# Designing a minibinder against coatomer subunit zeta

The target was coatomer subunit zeta from Magnoliopsida.

Target sequence: MILAVLFANSVGNVLIERFNGVPAEERLTWRSFLVKLGAENLKGVKNEELLVACHKSVYIVYTMLGDVSIFLVGKDEYDELALAEAIFIITGAVKDICGKPPTERVFLDKYGRICLCLDEIVWNGLLENTDKDRIKRLIRLKPPSEF

Starting binder sequence: GEEEEEGEDSEEAKIRFLRLYLRAMAKGPTPKVTKEIEEKLSKFSPETRRDLKRFMSRIKYRKPVDDEENQ

Folding the sequences together gives this model.
Amino acid sequence: MILAVLFANSVGNVLIERFNGVPAEERLTWRSFLVKLGAENLKGVKNEELLVACHKSVYIVYTMLGDVSIFLVGKDEYDELALAEAIFIITGAVKDICGKPPTERVFLDKYGRICLCLDEIVWNGLLENTDKDRIKRLIRLKPPSEF
Amino acid sequence: GEEEEEGEDSEEAKIRFLRLYLRAMAKGPTPKVTKEIEEKLSKFSPETRRDLKRFMSRIKYRKPVDDEENQ
């Protein structure tokens, strides 16, 4: 399952968070860990690039999306491959909503649409992906659809 | 099908390769794993190698965050 989706600004403040299957008492620790991970490792990372990590038996993929950082955390079937597809789908959708990789201001201007789109993607748009479908998309992945 | 497991451009081979690569990038690739990645990549067709390399070029390595303490 996807345990967490987190968007943060350049100073590490959380803009959107979604936890699933994470006890409420662990959520602060996860926020702090992900924000620190991004602060240490996202410098100079471009929008089409991706970082991958494994931490305490979970998989993490994260990147920059304009001025906003995005983190996905998964376990079991949502390994590095599945999360890589998911993060590219999500970042592509956010760029479509914003017209470009967003500044924090544009991200917040579109907050409601981004949240609705995120919940649709995570719960509906990823439901039927198999490893074979993921491979086809990732291998044929050109620049985001506006390219 | 004994040869399907390592067949050129089979979907199963591509899946195994991408998982190998992503796991290596998550943990920090070693010289041994890097050589294994290169050897397995060379077995794919030129078109598939181009597609896989394009994806691989998007994956960056950064030193993992240390979690033994209060990071």

All structures and binding changes described here were computational predictions, not laboratory measurements.

## Round 1

The binder received tyrosine in place of Arg23, valine in place of Ala26 and isoleucine in place of Arg58. The modelled interaction became much weaker, with no reliable pose. Arg58 had lain against the target's Glu48 and Leu141 and hydrogen-bonded to its Lys142 backbone. Isoleucine has no polar tip for such bonding, though crowding by valine near the target's Val52 and Ala53 could also have mattered.

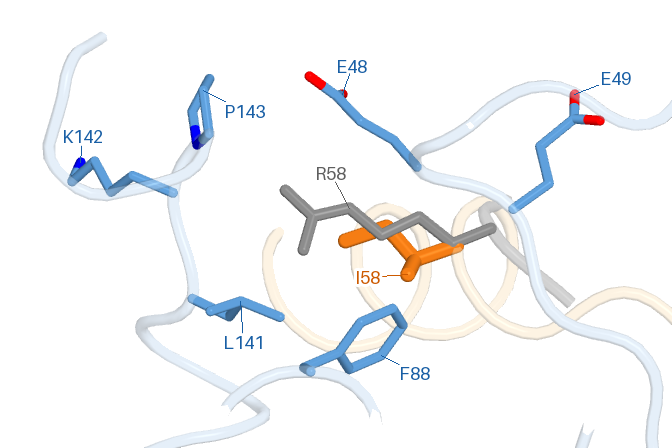
Isoleucine in place of Arg58, laid onto the earlier pose near Glu48, Leu141 and Lys142, with the old side chain gray, the new one orange and target residues blue. Each close-up shows one of several predicted models, with close polar atoms joined by dashes; the text counts only contacts that most of the models share.

## Round 2

Isoleucine in place of Leu22, histidine in place of Asp51 and glutamate in place of Arg54 weakened the modelled interaction. Ile22 kept the target's Glu80 and Leu81 and added Val52, but the pose shifted. In the binder's third helix, position 51 lost its contact with the target's Ile139, and Glu54 found no lasting partner.

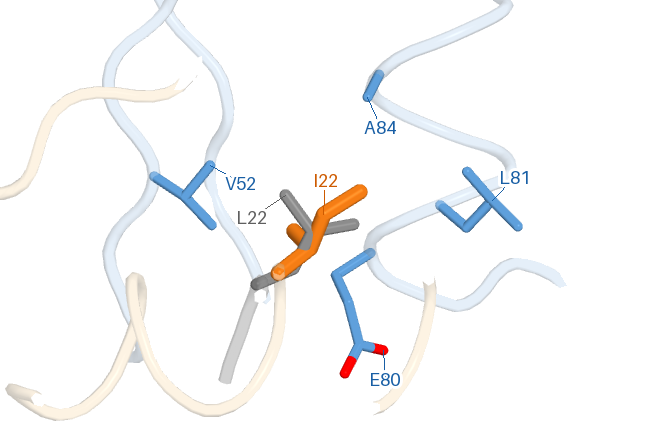
Isoleucine in place of Leu22, beside the target's Val52, Glu80 and Leu81.

## Round 3

With glutamate in place of Arg58, alanine in place of Lys60 and histidine in place of Arg62, the modelled interaction was weaker. Backbone bonds to the target's Leu50 survived, but the salt bridge to its Glu49 and the bonds to its Asn41, Lys43 and Lys142 backbones disappeared. Removing positive charge beside the acidic Glu48 and Glu49 probably contributed.

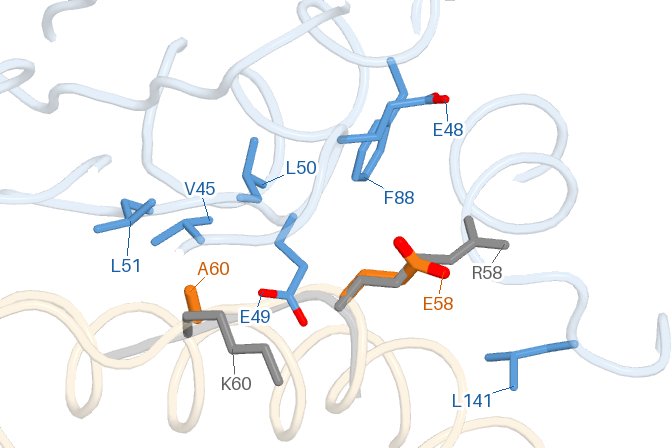
Glutamate in place of Arg58 and alanine in place of Lys60, near the target's Glu48, Glu49 and Leu50.

## Round 4

Next came tyrosine in place of Glu11, tyrosine in place of Leu22 and leucine in place of Lys60. The modelled interaction weakened sharply, and the binder could not be placed confidently. Leucine cannot form lysine's salt bridge with the target's Glu49, and a ring at position 22 may have been too bulky beside the target's Leu81.

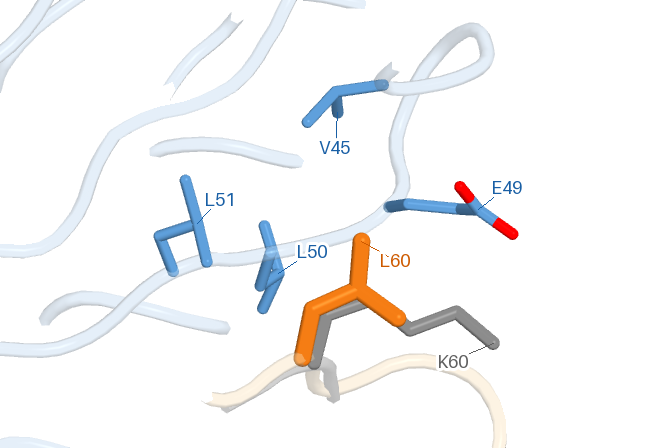
Leucine in place of Lys60, near the target's Val45, Glu49 and Leu51.

## Round 5

Valine in place of Leu18, histidine in place of Arg19 and valine in place of Arg62 gave a weaker modelled interaction. Val18 still touched the target's Leu81, so the polar losses seemed likelier causes. His19 offered a hydrogen bond to the target's Asp79 where arginine had formed salt bridges with Asp79 and Asp131. Val62 packed against the target's Asn41 and Leu51 but lost arginine's backbone-directed bonds.

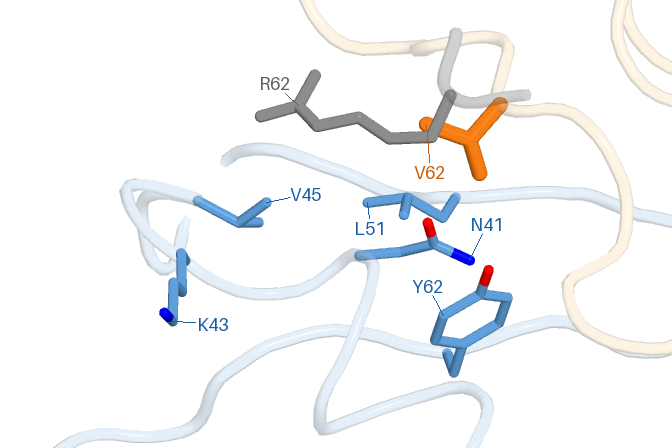
Valine in place of Arg62, near the target's Asn41, Lys43 and Leu51.

## Round 6

This round put methionine in place of Ile15, methionine in place of Leu18 and proline in place of Val65. The modelled interaction grew stronger, and all three were carried forward in the running best. Both methionines in the first helix rested on the target's Leu81, although contact with its Ile135 lapsed. In the binder's tail, valine had touched only the target's Leu37, whereas proline also reached Lys36 and Glu40. Its rigid ring may have steadied the tail against that helix, but its share of the gain was not isolated.

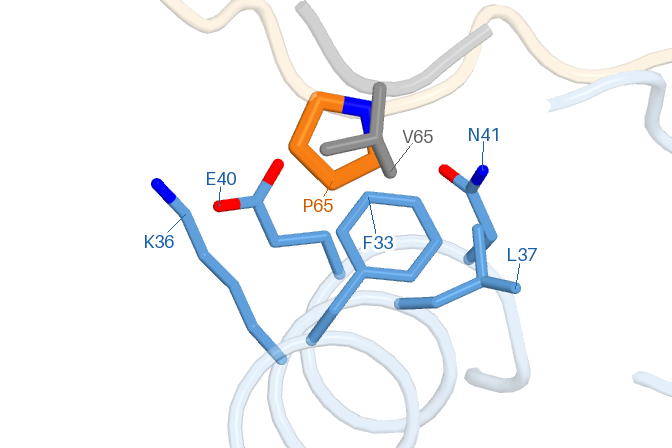
Proline in place of Val65, beside the target's Lys36, Leu37 and Glu40.

## Round 7

After glutamate in place of Arg58, threonine in place of Arg62 and lysine in place of Glu69, the modelled interaction was far weaker and the pose uncertain. The arginines had bonded to the target's backbone at Glu48, Asn41 and Lys43, which the shorter replacements were unlikely to reproduce. Lys69 also put a like charge where glutamate had paired with the target's Lys56.

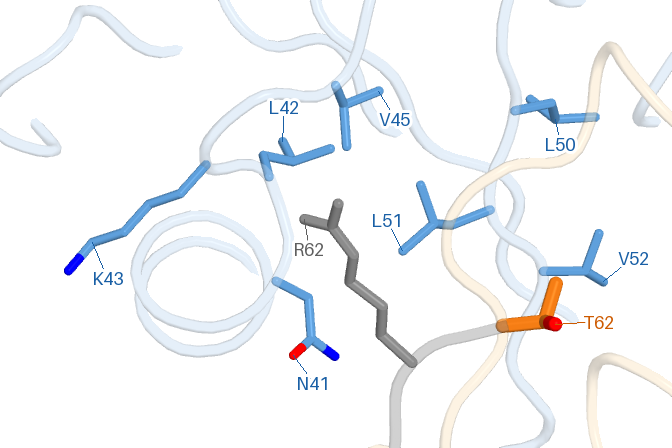
Threonine in place of Arg62, laid onto the earlier pose near the target's Asn41, Lys43 and Leu51.

## Round 8

Serine in place of Lys60, phenylalanine in place of Lys63 and tyrosine in place of Pro64 greatly weakened the modelled interaction. Ser60 reduced the salt bridge with the target's Glu49 to a hydrogen bond, and position 63 lost its backbone bond to the target's Asn41. Tyr64 packed against the target's Leu37, apparently without compensating.

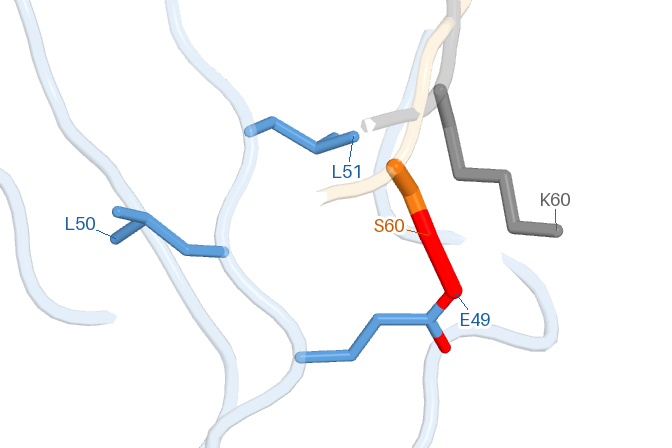
Serine in place of Lys60, beside the target's Glu49, Leu50 and Leu51.

## Round 9

The substitutions were tyrosine in place of Ile59, methionine in place of Lys60 and alanine in place of Arg62. A much weaker modelled interaction followed, without a dependable pose. Methionine approximates lysine's length but lacks its charge for the target's Glu49, while alanine removes arginine's hydrogen-bonding group. Tyrosine may also have fitted poorly against the target's Leu50.

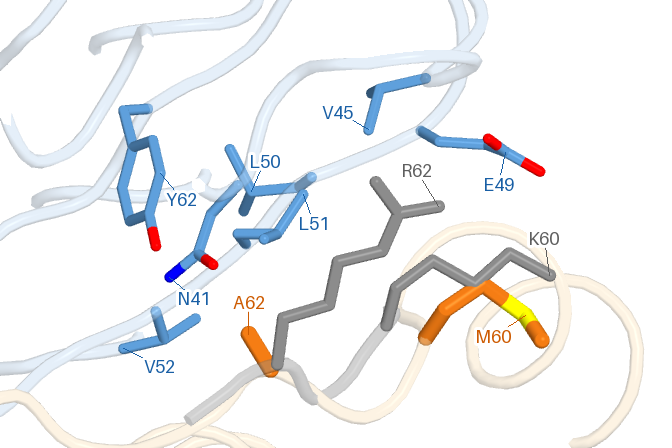
Alanine in place of Arg62 and methionine in place of Lys60, laid onto the earlier pose near the target's Asn41, Glu49 and Leu51.

## Round 10

Isoleucine in place of Lys14, valine in place of Ile59 and threonine in place of Pro64 strengthened the modelled interaction, and this variant became the running best. Val59 stayed on the target's Leu50. Ile14 only grazed the target's Ile135 and Ile139, and Thr64 brushed its Phe33, Leu37, Asn41 and Ala53. These light contacts explained little, but the binder's Met18 and Phe55 now packed against the target's Leu138, suggesting better seating on that hydrophobic patch.

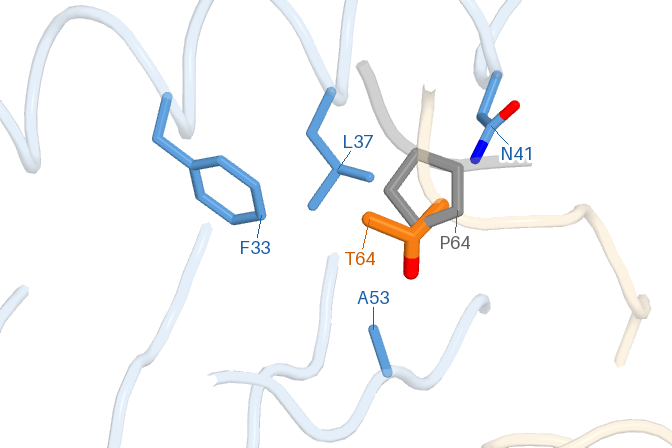
Threonine in place of Pro64, near the target's Phe33, Leu37, Asn41 and Ala53.

## Round 11

With leucine in place of Glu8, arginine in place of Lys40 and lysine in place of Glu68, the modelled interaction was essentially unchanged, so the running best stood. None of these positions had held a steady contact. Lys68 gained a salt bridge with the target's Glu40, but a pairing so near the chain's end may have been worth little.

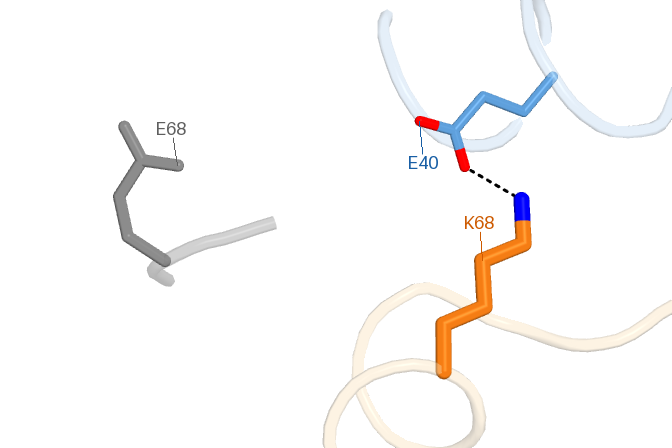
Lysine in place of Glu68 near the target's Glu40, with the old binder laid onto the new pose.

## Round 12

Isoleucine in place of Val59, serine in place of Thr64 and valine in place of Pro65 left the modelled interaction weaker. Ile59 still met the target's Leu50, but Ser64 no longer brushed its Phe33 or Ala53, and Val65 missed its Leu37. The binder's Asp51 also lost the target's Ile139. Small packing losses may have added up.

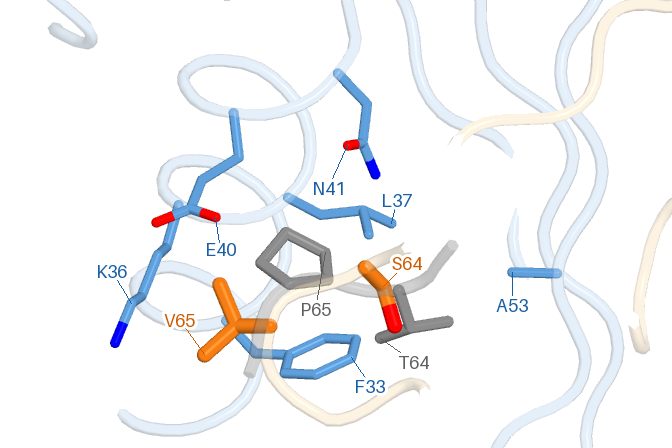
Valine in place of Pro65 and serine in place of Thr64, near the target's Phe33, Leu37 and Glu40.

## Round 13

This variant carried isoleucine in place of Met15, methionine in place of Arg62 and asparagine in place of Pro65. Its modelled interaction was far weaker. Ile15 kept the target's Leu81 and Ile135, so the trouble probably lay in the tail. Met62 preserved packing but not the bonds to the target's Asn41 and Lys43, Asn65 made no lasting contact, and the binder's Lys63 lost its backbone bond to Asn41.

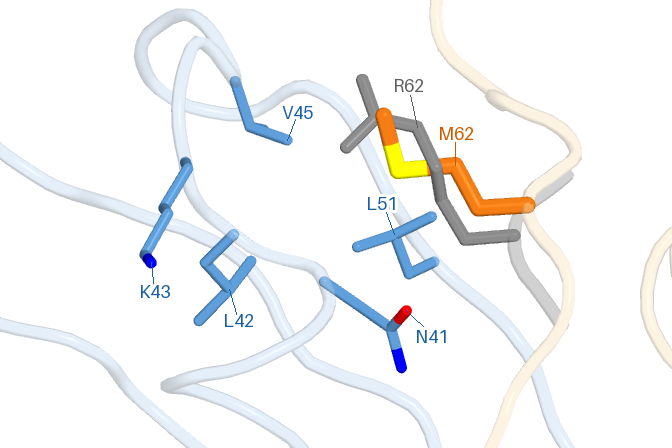
Methionine in place of Arg62, near the target's Asn41, Lys43 and Leu51.

## Round 14

Glycine in place of Arg23, histidine in place of Tyr61 and glutamine in place of Lys63 made the modelled interaction much weaker. Gln63 kept the backbone bond to the target's Asn41, while position 61 lost only a faint touch on its Leu51. Gly23 was the likelier cause: it traded a salt bridge with the target's Glu80 for a backbone bond, and glycine tends to loosen helices. The binder's Arg19 also slipped off the target's Leu81.

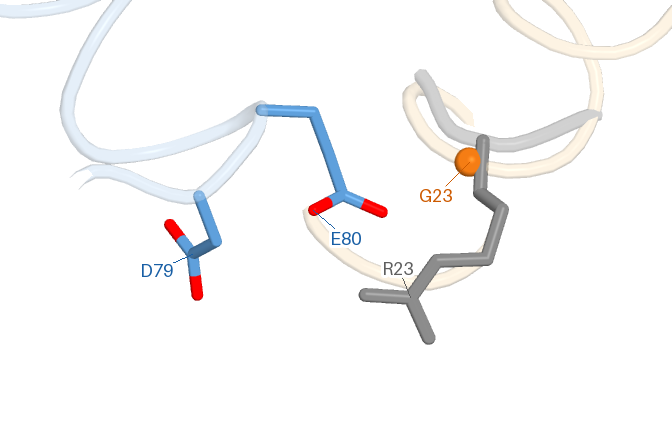
Glycine in place of Arg23, near the target's Asp79 and Glu80.

## Round 15

Given valine in place of Leu22, isoleucine in place of Lys60 and arginine in place of Gln71, the binder showed a weaker modelled interaction. The shorter Val22 touched the target's Val52 but lost Leu81. Ile60 kept the backbone bond to the target's Leu50 without the salt bridge to Glu49, and Arg71 found no steady partner.

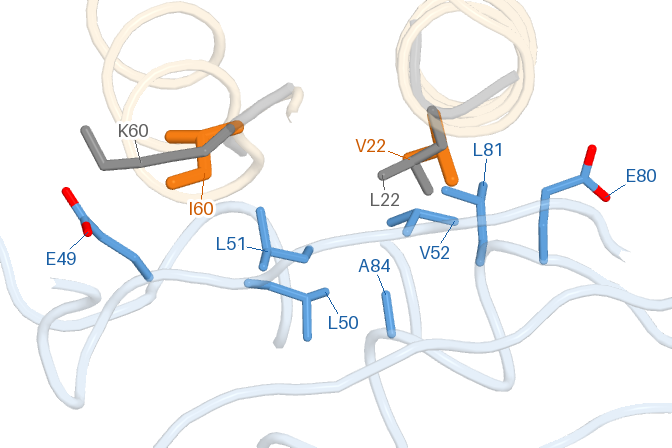
Isoleucine in place of Lys60 and valine in place of Leu22, near the target's Glu49, Val52 and Leu81.

## Round 16

Glutamine in place of Met15, aspartate in place of Ser57 and serine in place of Lys63 weakened the modelled interaction. The contacts only partly explained this: Gln15 lost the target's Arg134, Asp57 made no steady contact, and Ser63 kept the backbone bond to the target's Asn41. A polar amide may have suited the target's Leu81 and Ile135 less well than methionine.

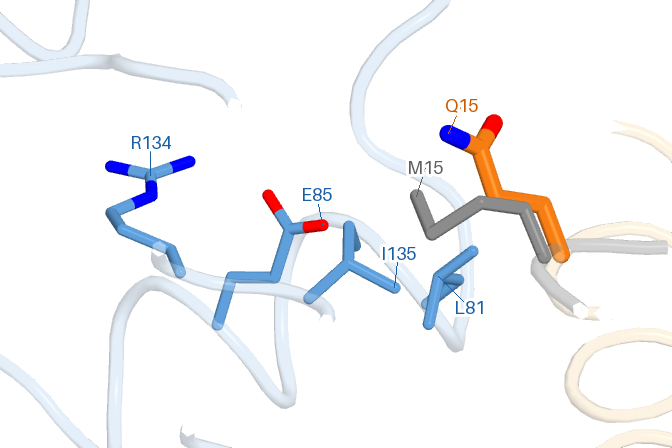
Glutamine in place of Met15, beside the target's Leu81, Arg134 and Ile135.

## Round 17

With histidine in place of Arg19, leucine in place of Arg62 and methionine in place of Pro65, the modelled interaction weakened greatly. His19 hydrogen-bonded to the target's Glu80 but lost the Asp79 salt bridge. The tail echoed round 13: Leu62 packed without hydrogen bonding, Met65 lost contact, and the binder's Lys63 released the target's Asn41.

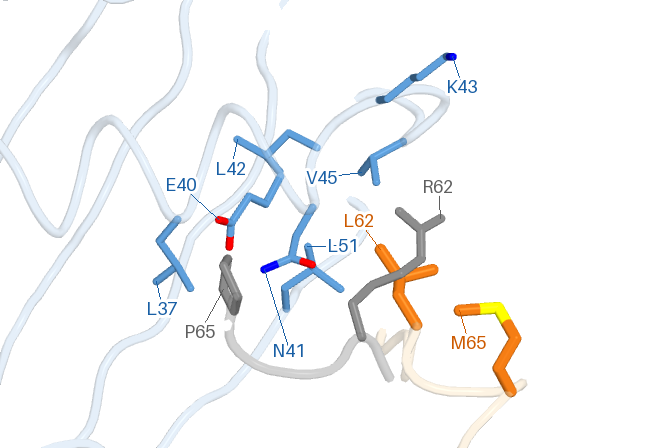
Leucine in place of Arg62 and methionine in place of Pro65, near the target's Leu37, Asn41 and Lys43.

## What this target wants from a binder

The best design came from round 10 and combined Ile14, Met15, Met18, Val59, Thr64 and Pro65. Its modelled interaction was far stronger than the starting binder's, with a confidently predicted interface.

Final binder sequence: GEEEEEGEDSEEAIMRFMRLYLRAMAKGPTPKVTKEIEEKLSKFSPETRRDLKRFMSRVKYRKTPDDEENQ

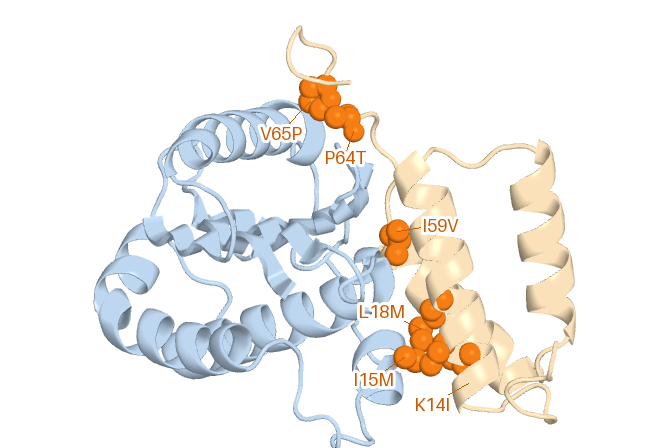
The final complex, with the target pale blue, the binder pale orange and side chains that differ from the start as orange spheres.

Substitutions always came in groups, so individual preferences remained inferences. In the binder's first helix, the predictions favored hydrophobic Met15, Met18 and Leu22 around the target's Leu81, with Arg19 and Arg23 pairing with its Asp79 and Glu80. Small Ala26 sat against the target's Val52 and Ala53, while the third helix's Asp51 and Phe55 covered its Ile139 and Leu138.

Farther along, the predictions favored long, basic side chains: Arg58 for the target's Glu48 and Lys142 backbones, Lys60 for its Glu49, and Arg62 for its Asn41 and Lys43 backbones. Binder positions 58 and 60 also paired backbone to backbone with the target's Leu50, with compact Val59 between them. The binder's Lys63 backbone and rigid Pro65 held the tail against the target's Lys36 to Asn41 stretch.

The predictions argued against removing those positive charges, even when a hydrophobic replacement preserved the packing. Every variant that replaced Leu22, Arg58, Lys60, Arg62 or the newly installed Pro65 had a weaker modelled interaction.